Designing a minibinder against a copper amine oxidase-like N-terminal domain

Target sequence: MLKRKIIITIGATTMTAGTDTVTLDAPAYINADSYTMLPVRAIAESFGATVTWDAASKTVTVLSGQRIISMTIGSKTMYINGTPVAMNTAAAITSDRTFLPVRDLANALGISAINWTEASGTVTLN

Starting binder: SFNPFIEFFEENKNKLSPQQLYLEAYKLKQELVAEAEKEGEEAVERVTEDFKDFHQLFQKYLQEQQ

The target is a copper amine oxidase-like N-terminal domain-containing protein from a bioreactor metagenome, possibly just one domain of it. The site combines strand residues, including Thr52, Trp53, Asp54, Thr61, Leu63, Ile68 and Ser70, with loop residues such as Ala56, Gly65, Asn81 and Gly82. Our 66-residue binder meets it with its second and third helices. Every structure and outcome here is a prediction, with no measured affinity behind it. Each round mutates the binder and is compared with the best design so far, initially the starting sequence.

1. What happens if we change tyrosine 22 to phenylalanine, valine 33 to leucine and glutamine 63 to glutamate? Tyr22 hydrogen-bonds to target Thr52 and Thr61 and rests against both and Leu63; Val33 has no steady contact, and Gln63 meets target Gly82. The set is strongly disfavored by the calculation. Phe22 still touches Thr61 and Leu63 but cannot form the hydrogen bonds, Leu33 stays unengaged, and Glu63 only grazes the loop. The missing hydroxyl is a plausible cause.

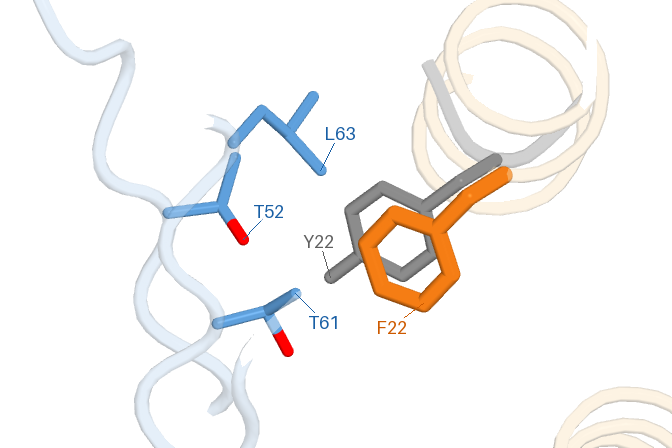
Tyrosine 22 to phenylalanine beside target Thr52, Thr61 and Leu63, with the old side chain gray, the new one orange and the target blue. Throughout, dashed lines are the polar contacts of just the one model drawn; the text follows the consensus of the predictions, so the two can differ.

2. How about tyrosine 22 to valine, tyrosine 26 to histidine and phenylalanine 51 to tryptophan? Tyr22 holds the target threonines, Tyr26 lies against target Thr52 and Trp53 and hydrogen-bonds to the latter's backbone, and Phe51 touches target Asp54. These mutations are expected to reduce affinity greatly. No reliable complex emerges, perhaps partly because valine lacks tyrosine's reach and hydroxyl.

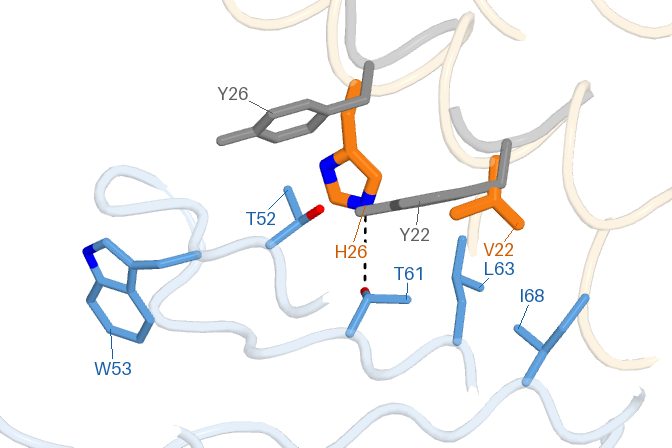
Tyrosine 22 to valine and tyrosine 26 to histidine, near target Thr52, Trp53 and Thr61.

3. Suppose we pair glutamine 19 to glutamate with tyrosine 22 to phenylalanine and glutamine 63 to glutamate? Gln19 hydrogen-bonds to the target's Gly65 backbone and touches Ile68, while the other two meet the threonines and Gly82. The combination is predicted to be highly deleterious. The binder's placement becomes uncertain; compared with round 1, it may also miss the Gln19 amide, a donor that glutamate cannot replace.

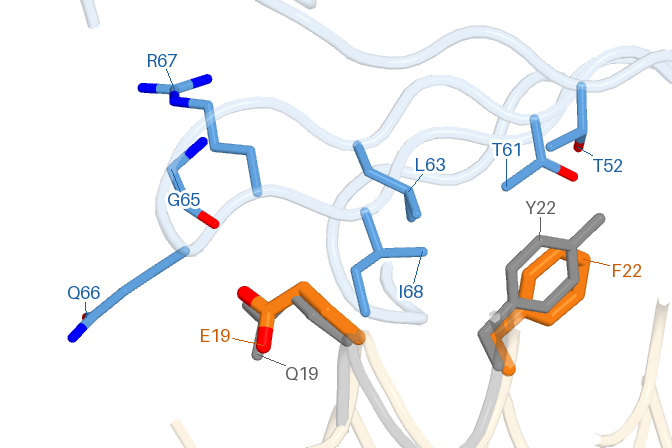
Glutamine 19 to glutamate and tyrosine 22 to phenylalanine, near target Thr52, Thr61 and Gly65.

4. What of glutamine 19 to tryptophan and glutamine 63 to serine, replacing the partners of target Gly65, Ile68 and Gly82? The pair is predicted to be very harmful. Trp19 keeps a bond to Gly65 but trades Ile68 for target Leu63, Ser63 still meets Gly82, and binder Gln59 gains a hydrogen bond to target Ser70. These contacts do not readily explain so large a loss.

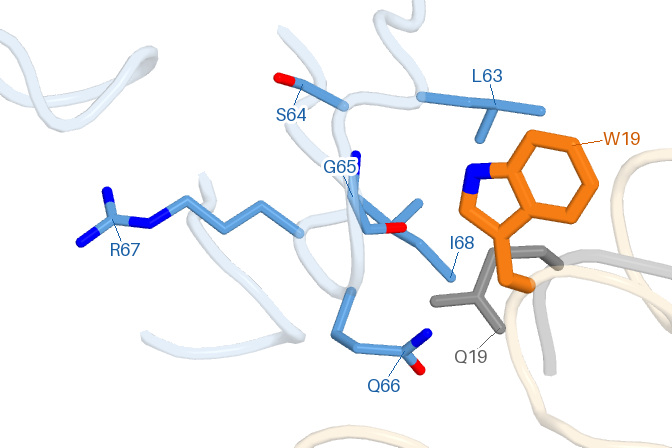
Glutamine 19 to tryptophan, near target Leu63, Gly65 and Ile68.

5. Where do tyrosine 22 to asparagine and glutamine 63 to threonine lead? The old residues contact the target's threonines and Leu63, and its Gly82, respectively. The calculation heavily disfavors this variant. The binder adopts a different pose, with Asn22 touching target Ile30 and bonding to its backbone, and Thr63 making no steady contact. Asparagine may be too short to anchor the original arrangement.

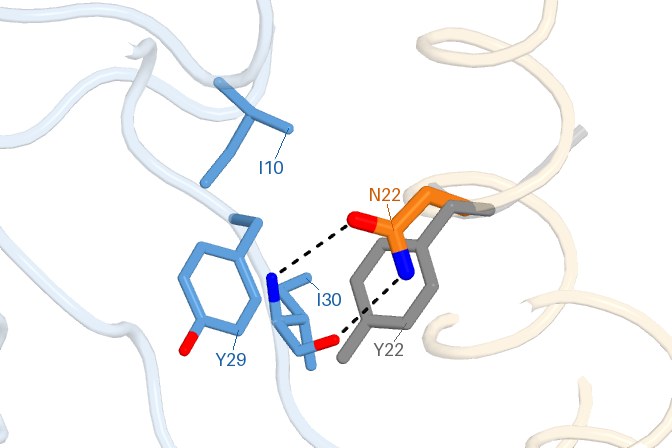
Tyrosine 22 to asparagine, with the old binder overlaid on the new pose near target Ile10, Tyr29 and Ile30.

6. All three old residues touch target Ile68 in the next round, so what follows from glutamine 19 to aspartate, phenylalanine 58 to leucine and leucine 62 to phenylalanine? Gln19 also reaches target Gly65, and Leu62 target Asn81. A large reduction in affinity is expected. The model cannot settle on a complex, possibly because the cover over Ile68 is reshaped just as a hydrogen-bond donor disappears.

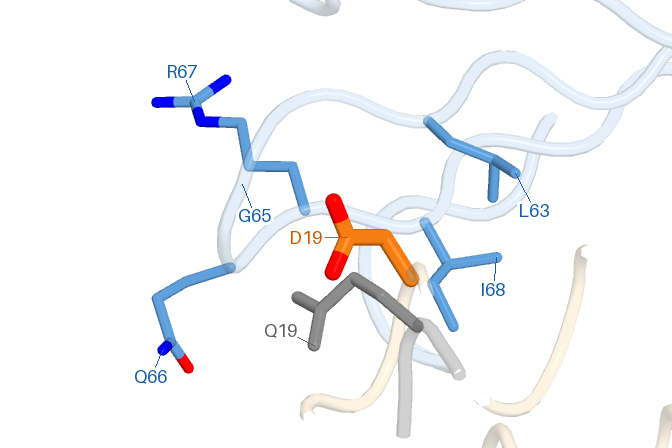
Glutamine 19 to aspartate, near target Gly65, Arg67 and Ile68.

7. What about lysine 29 to isoleucine with glutamine 66 to phenylalanine? Lys29 forms a salt bridge with target Asp54, and the binder's Gln66 brushes target Asn81 and Thr83. The change is predicted to be severely deleterious. No dependable pose is found. Isoleucine cannot pair with a carboxylate, so the lost bridge is a reasonable suspect.

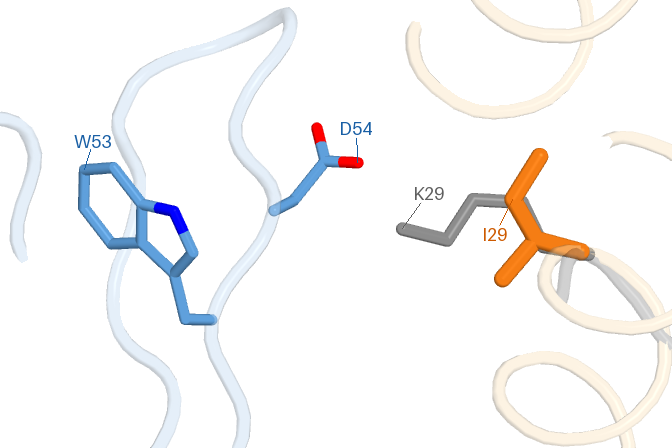
Lysine 29 to isoleucine, overlaid on the earlier pose near target Trp53 and Asp54.

8. How does the binder take tyrosine 22 to glutamate, phenylalanine 58 to isoleucine and glutamine 59 to tyrosine? Tyr22 spans the target threonines and Leu63, Phe58 covers target Ile68, and Gln59 skims target Ser70, Tyr79 and Gly82. The trio is predicted to be very harmful. Docking becomes unreliable, perhaps because rings that covered nonpolar surface are gone, one replaced by a charge.

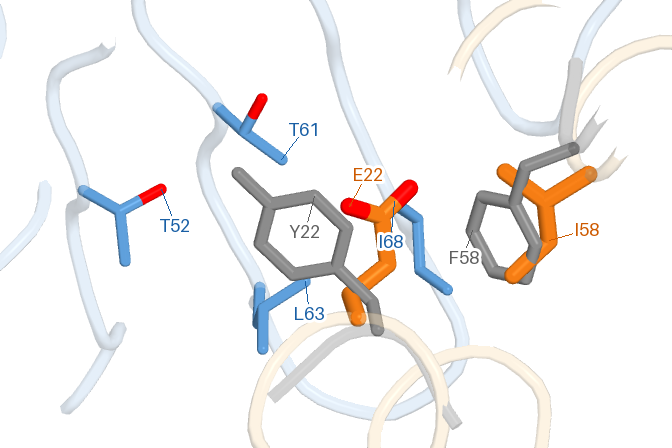
Tyrosine 22 to glutamate and phenylalanine 58 to isoleucine, overlaid on the earlier pose near target Thr61, Leu63 and Ile68.

9. And if we try lysine 29 to arginine, phenylalanine 51 to methionine and glutamine 63 to glycine? The first two contact target Asp54, the last Gly82. This is expected to reduce affinity, though less severely. Arg29 keeps the salt bridge, binder His55 gains a hydrogen bond to Asp54, and binder Gln59 reaches target Tyr79. Met51 and Gly63 make only glancing contact, and that looser fit may outweigh the gains.

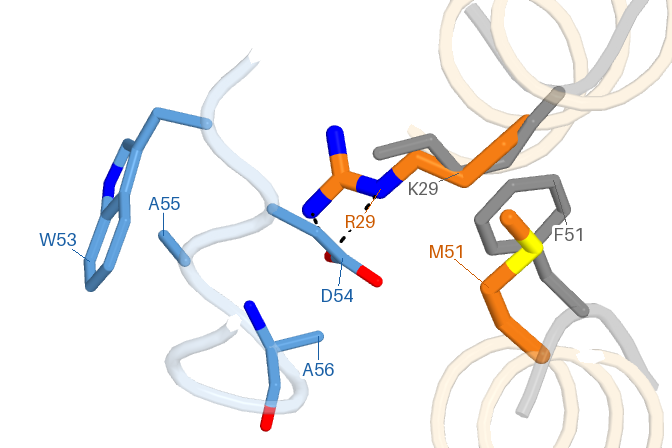
Lysine 29 to arginine and phenylalanine 51 to methionine, near target Asp54 and Ala56.

10. What comes of tyrosine 26 to lysine, glutamate 31 to lysine and threonine 48 to asparagine? Tyr26 meets target Thr52 and Trp53, Glu31 has no steady partner, and Thr48 touches target Ala56. The set is predicted to be beneficial, and all three mutations carry forward. Lys26 keeps the bond to the Trp53 backbone and adds a salt bridge with Asp54; Asn48 stays on Ala56, and Lys31 is unengaged. Binder Gln59 gains target Gly82, while Tyr22 loses target Leu63. The new bridge is an appealing explanation, but no variant isolates it.

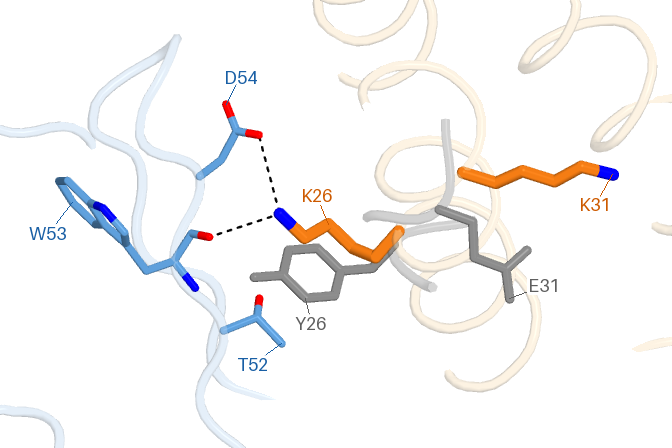
Tyrosine 26 to lysine and glutamate 31 to lysine, with target Thr52, Trp53 and Asp54.

11. From this new base, what do lysine 26 to isoleucine, phenylalanine 58 to tyrosine and glutamine 63 to histidine do? Lys26 holds target Trp53 and Asp54, Phe58 covers Ile68, and Gln63 touches Gly82 and shares a backbone hydrogen bond with Asn81. They are strongly disfavored by the calculation. The complex is poorly defined, plausibly because isoleucine offers neither a charge nor a side-chain donor.

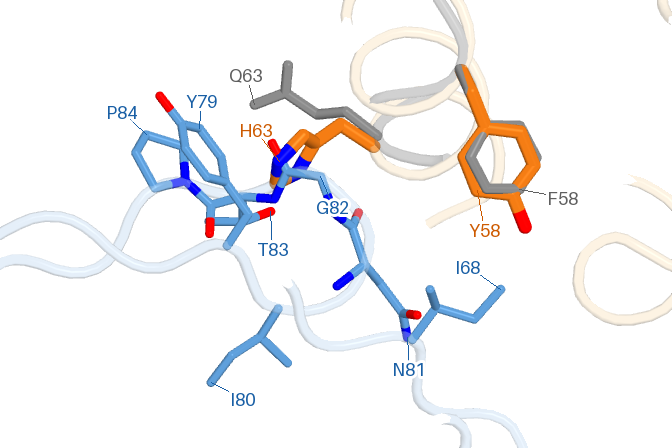
Glutamine 63 to histidine and phenylalanine 58 to tyrosine, overlaid on the earlier pose near target Ile68, Asn81 and Gly82.

12. Consider lysine 29 to arginine with asparagine 48 to histidine: what happens when the partners of target Asp54 and Ala56 both grow? Affinity is expected to fall sharply. No trustworthy pose remains. Arginine kept the bridge in round 9, so His48 or crowding beside Lys26 may be responsible, but the contacts cannot say.

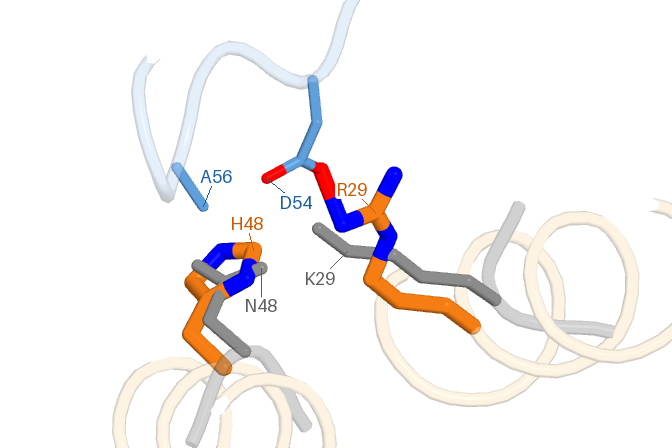
Lysine 29 to arginine and asparagine 48 to histidine, near target Asp54 and Ala56.

13. What if we change proline 18 to alanine, tyrosine 22 to arginine and leucine 23 to alanine? Pro18 grazes target Ile68, Tyr22 touches Thr52 and bonds to Thr61, and Leu23 lies against target Leu63. The result is predicted to be highly deleterious. The binder finds no convincing position, probably because this patch loses much of its nonpolar cover.

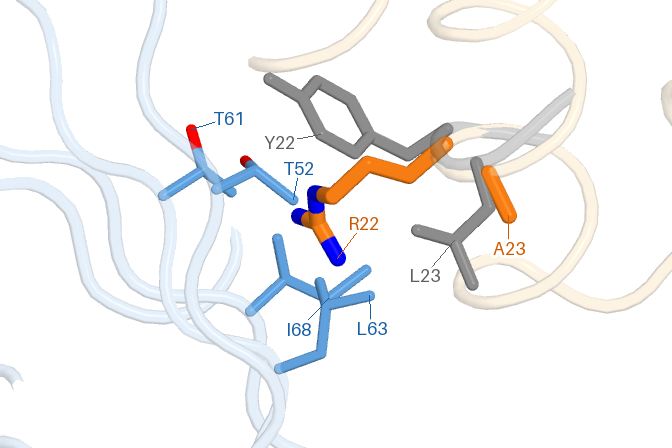
Tyrosine 22 to arginine and leucine 23 to alanine, overlaid on the earlier pose near target Thr52, Thr61 and Leu63.

14. How do glutamine 19 to methionine and asparagine 48 to valine fare, replacing the amides at target Gly65 and Ile68, and at Ala56? The calculation disfavors them by a wide margin. The pose is uncertain. Methionine resembles glutamine in length but cannot donate to the Gly65 backbone, which may contribute.

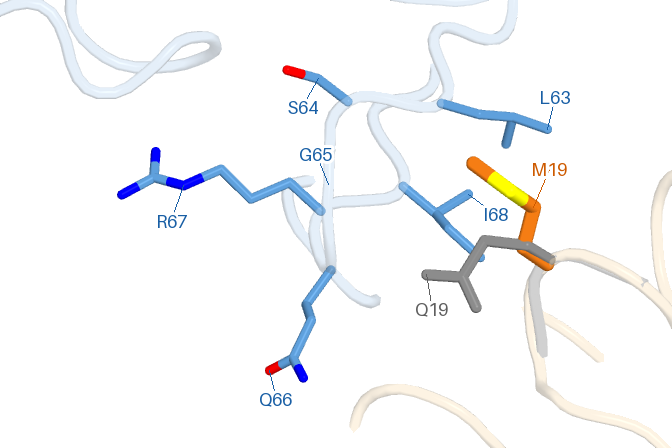
Glutamine 19 to methionine, overlaid on the earlier pose near target Leu63, Gly65 and Ile68.

15. What should we expect from lysine 26 to phenylalanine and glutamine 63 to glutamate? Lys26 engages target Trp53 and Asp54, and Gln63 target Asn81 and Gly82. The pair is predicted to be very harmful. No clear binding mode appears. Phenylalanine lacks the donor that both tyrosine and lysine offered the Trp53 backbone, although Glu63 could share the blame.

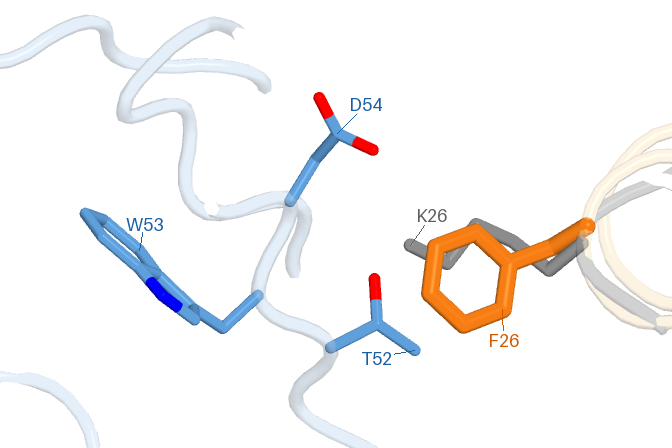
Lysine 26 to phenylalanine, overlaid on the earlier pose near target Thr52, Trp53 and Asp54.

16. What about valine 33 to threonine and histidine 55 to phenylalanine? Val33 has no steady contact, and His55 only brushes target Thr59, Thr61 and Ser70. These mutations are expected to enhance affinity, and both join the best design so far. Phe55 settles against Ser70 while Thr33 stays unengaged. Binder Tyr22 regains target Leu63, and Gln59 hydrogen-bonds to Ser70. The larger, nonpolar ring may seat the helices better, though a contribution from Thr33 cannot be excluded.

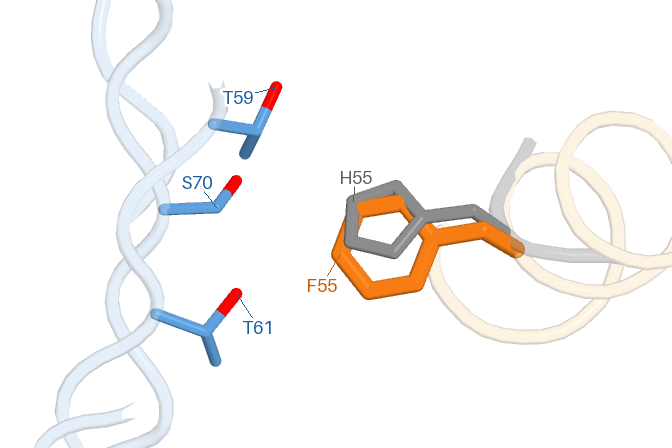
Histidine 55 to phenylalanine, near target Thr59, Thr61 and Ser70.

17. Now what of glutamine 19 to methionine, leucine 23 to phenylalanine and asparagine 48 to glutamate? The old residues meet target Gly65 and Ile68, Leu63, and Ala56, respectively. A steep drop in affinity is expected. The arrangement cannot be modelled with confidence. The Gly65 donor is again missing, and Glu48 might be repelled by nearby target Asp54.

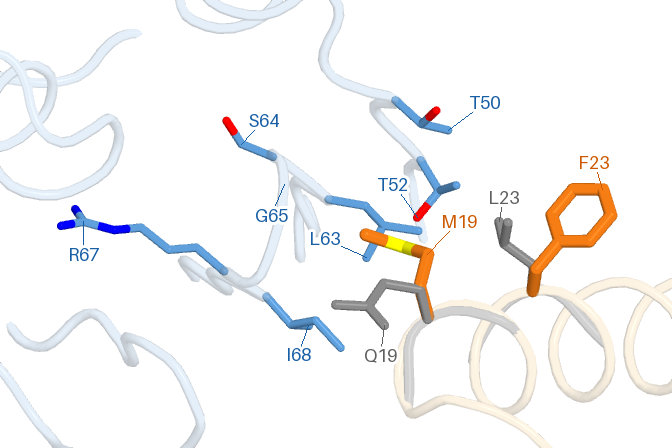
Glutamine 19 to methionine and leucine 23 to phenylalanine, overlaid on the earlier pose near target Leu63, Gly65 and Ile68.

18. What follows from glutamine 19 to tryptophan, lysine 26 to leucine and asparagine 48 to tryptophan? These replace contacts with target Gly65 and Ile68, Trp53 and Asp54, and Ala56. The set is strongly disfavored by the calculation. No credible complex forms, perhaps because leucine abandons lysine's polar bonds while the tryptophans demand extra room.

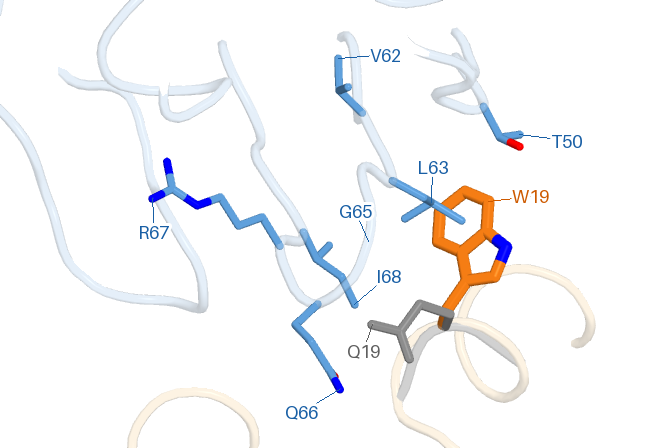
Glutamine 19 to tryptophan, overlaid on the earlier pose near target Leu63, Gly65 and Ile68.

The best design overall comes from round 16 and carries Lys26, Lys31, Thr33, Asn48 and Phe55. It is predicted to bind far better than the start, with a confidently modelled interface.

Final binder: SFNPFIEFFEENKNKLSPQQLYLEAKKLKQKLTAEAEKEGEEAVERVNEDFKDFFQLFQKYLQEQQ

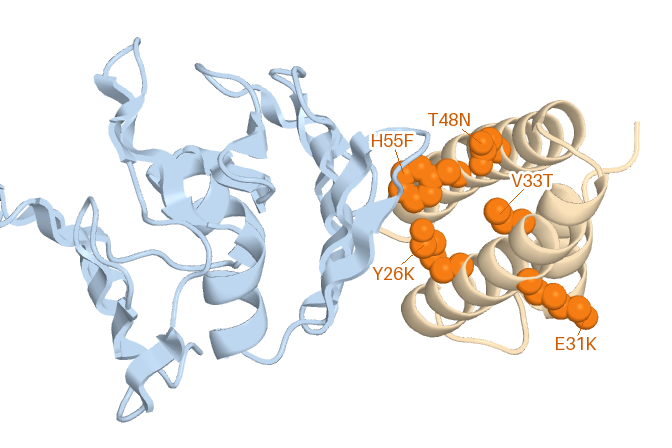
The final complex, with the target pale blue, the binder pale orange and side chains that differ from the start as orange spheres.

So what does this target want? On the binder's second helix, the predictions favor Gln19 bonding to the target's Gly65 backbone, Tyr22 offering both ring and hydroxyl to target Thr52 and Thr61, and Leu23 against target Leu63. They favor lysines at 26 and 29 for target Asp54, with Lys26 also reaching the Trp53 backbone.

On the third helix, they favor a modest side chain such as Asn48 beside target Ala56, Phe55 and Gln59 at target Ser70, and nonpolar Phe58 and Leu62 over target Ile68. Binder Gln63 and Gln66 meet the target loop around Asn81.

The calculations argue against replacing Gln19, Tyr22 or Gln63, putting purely nonpolar side chains at 26 or 29, and adding bulk at 48. Because every round changed several residues, these preferences describe predicted combinations rather than the isolated worth of any side chain.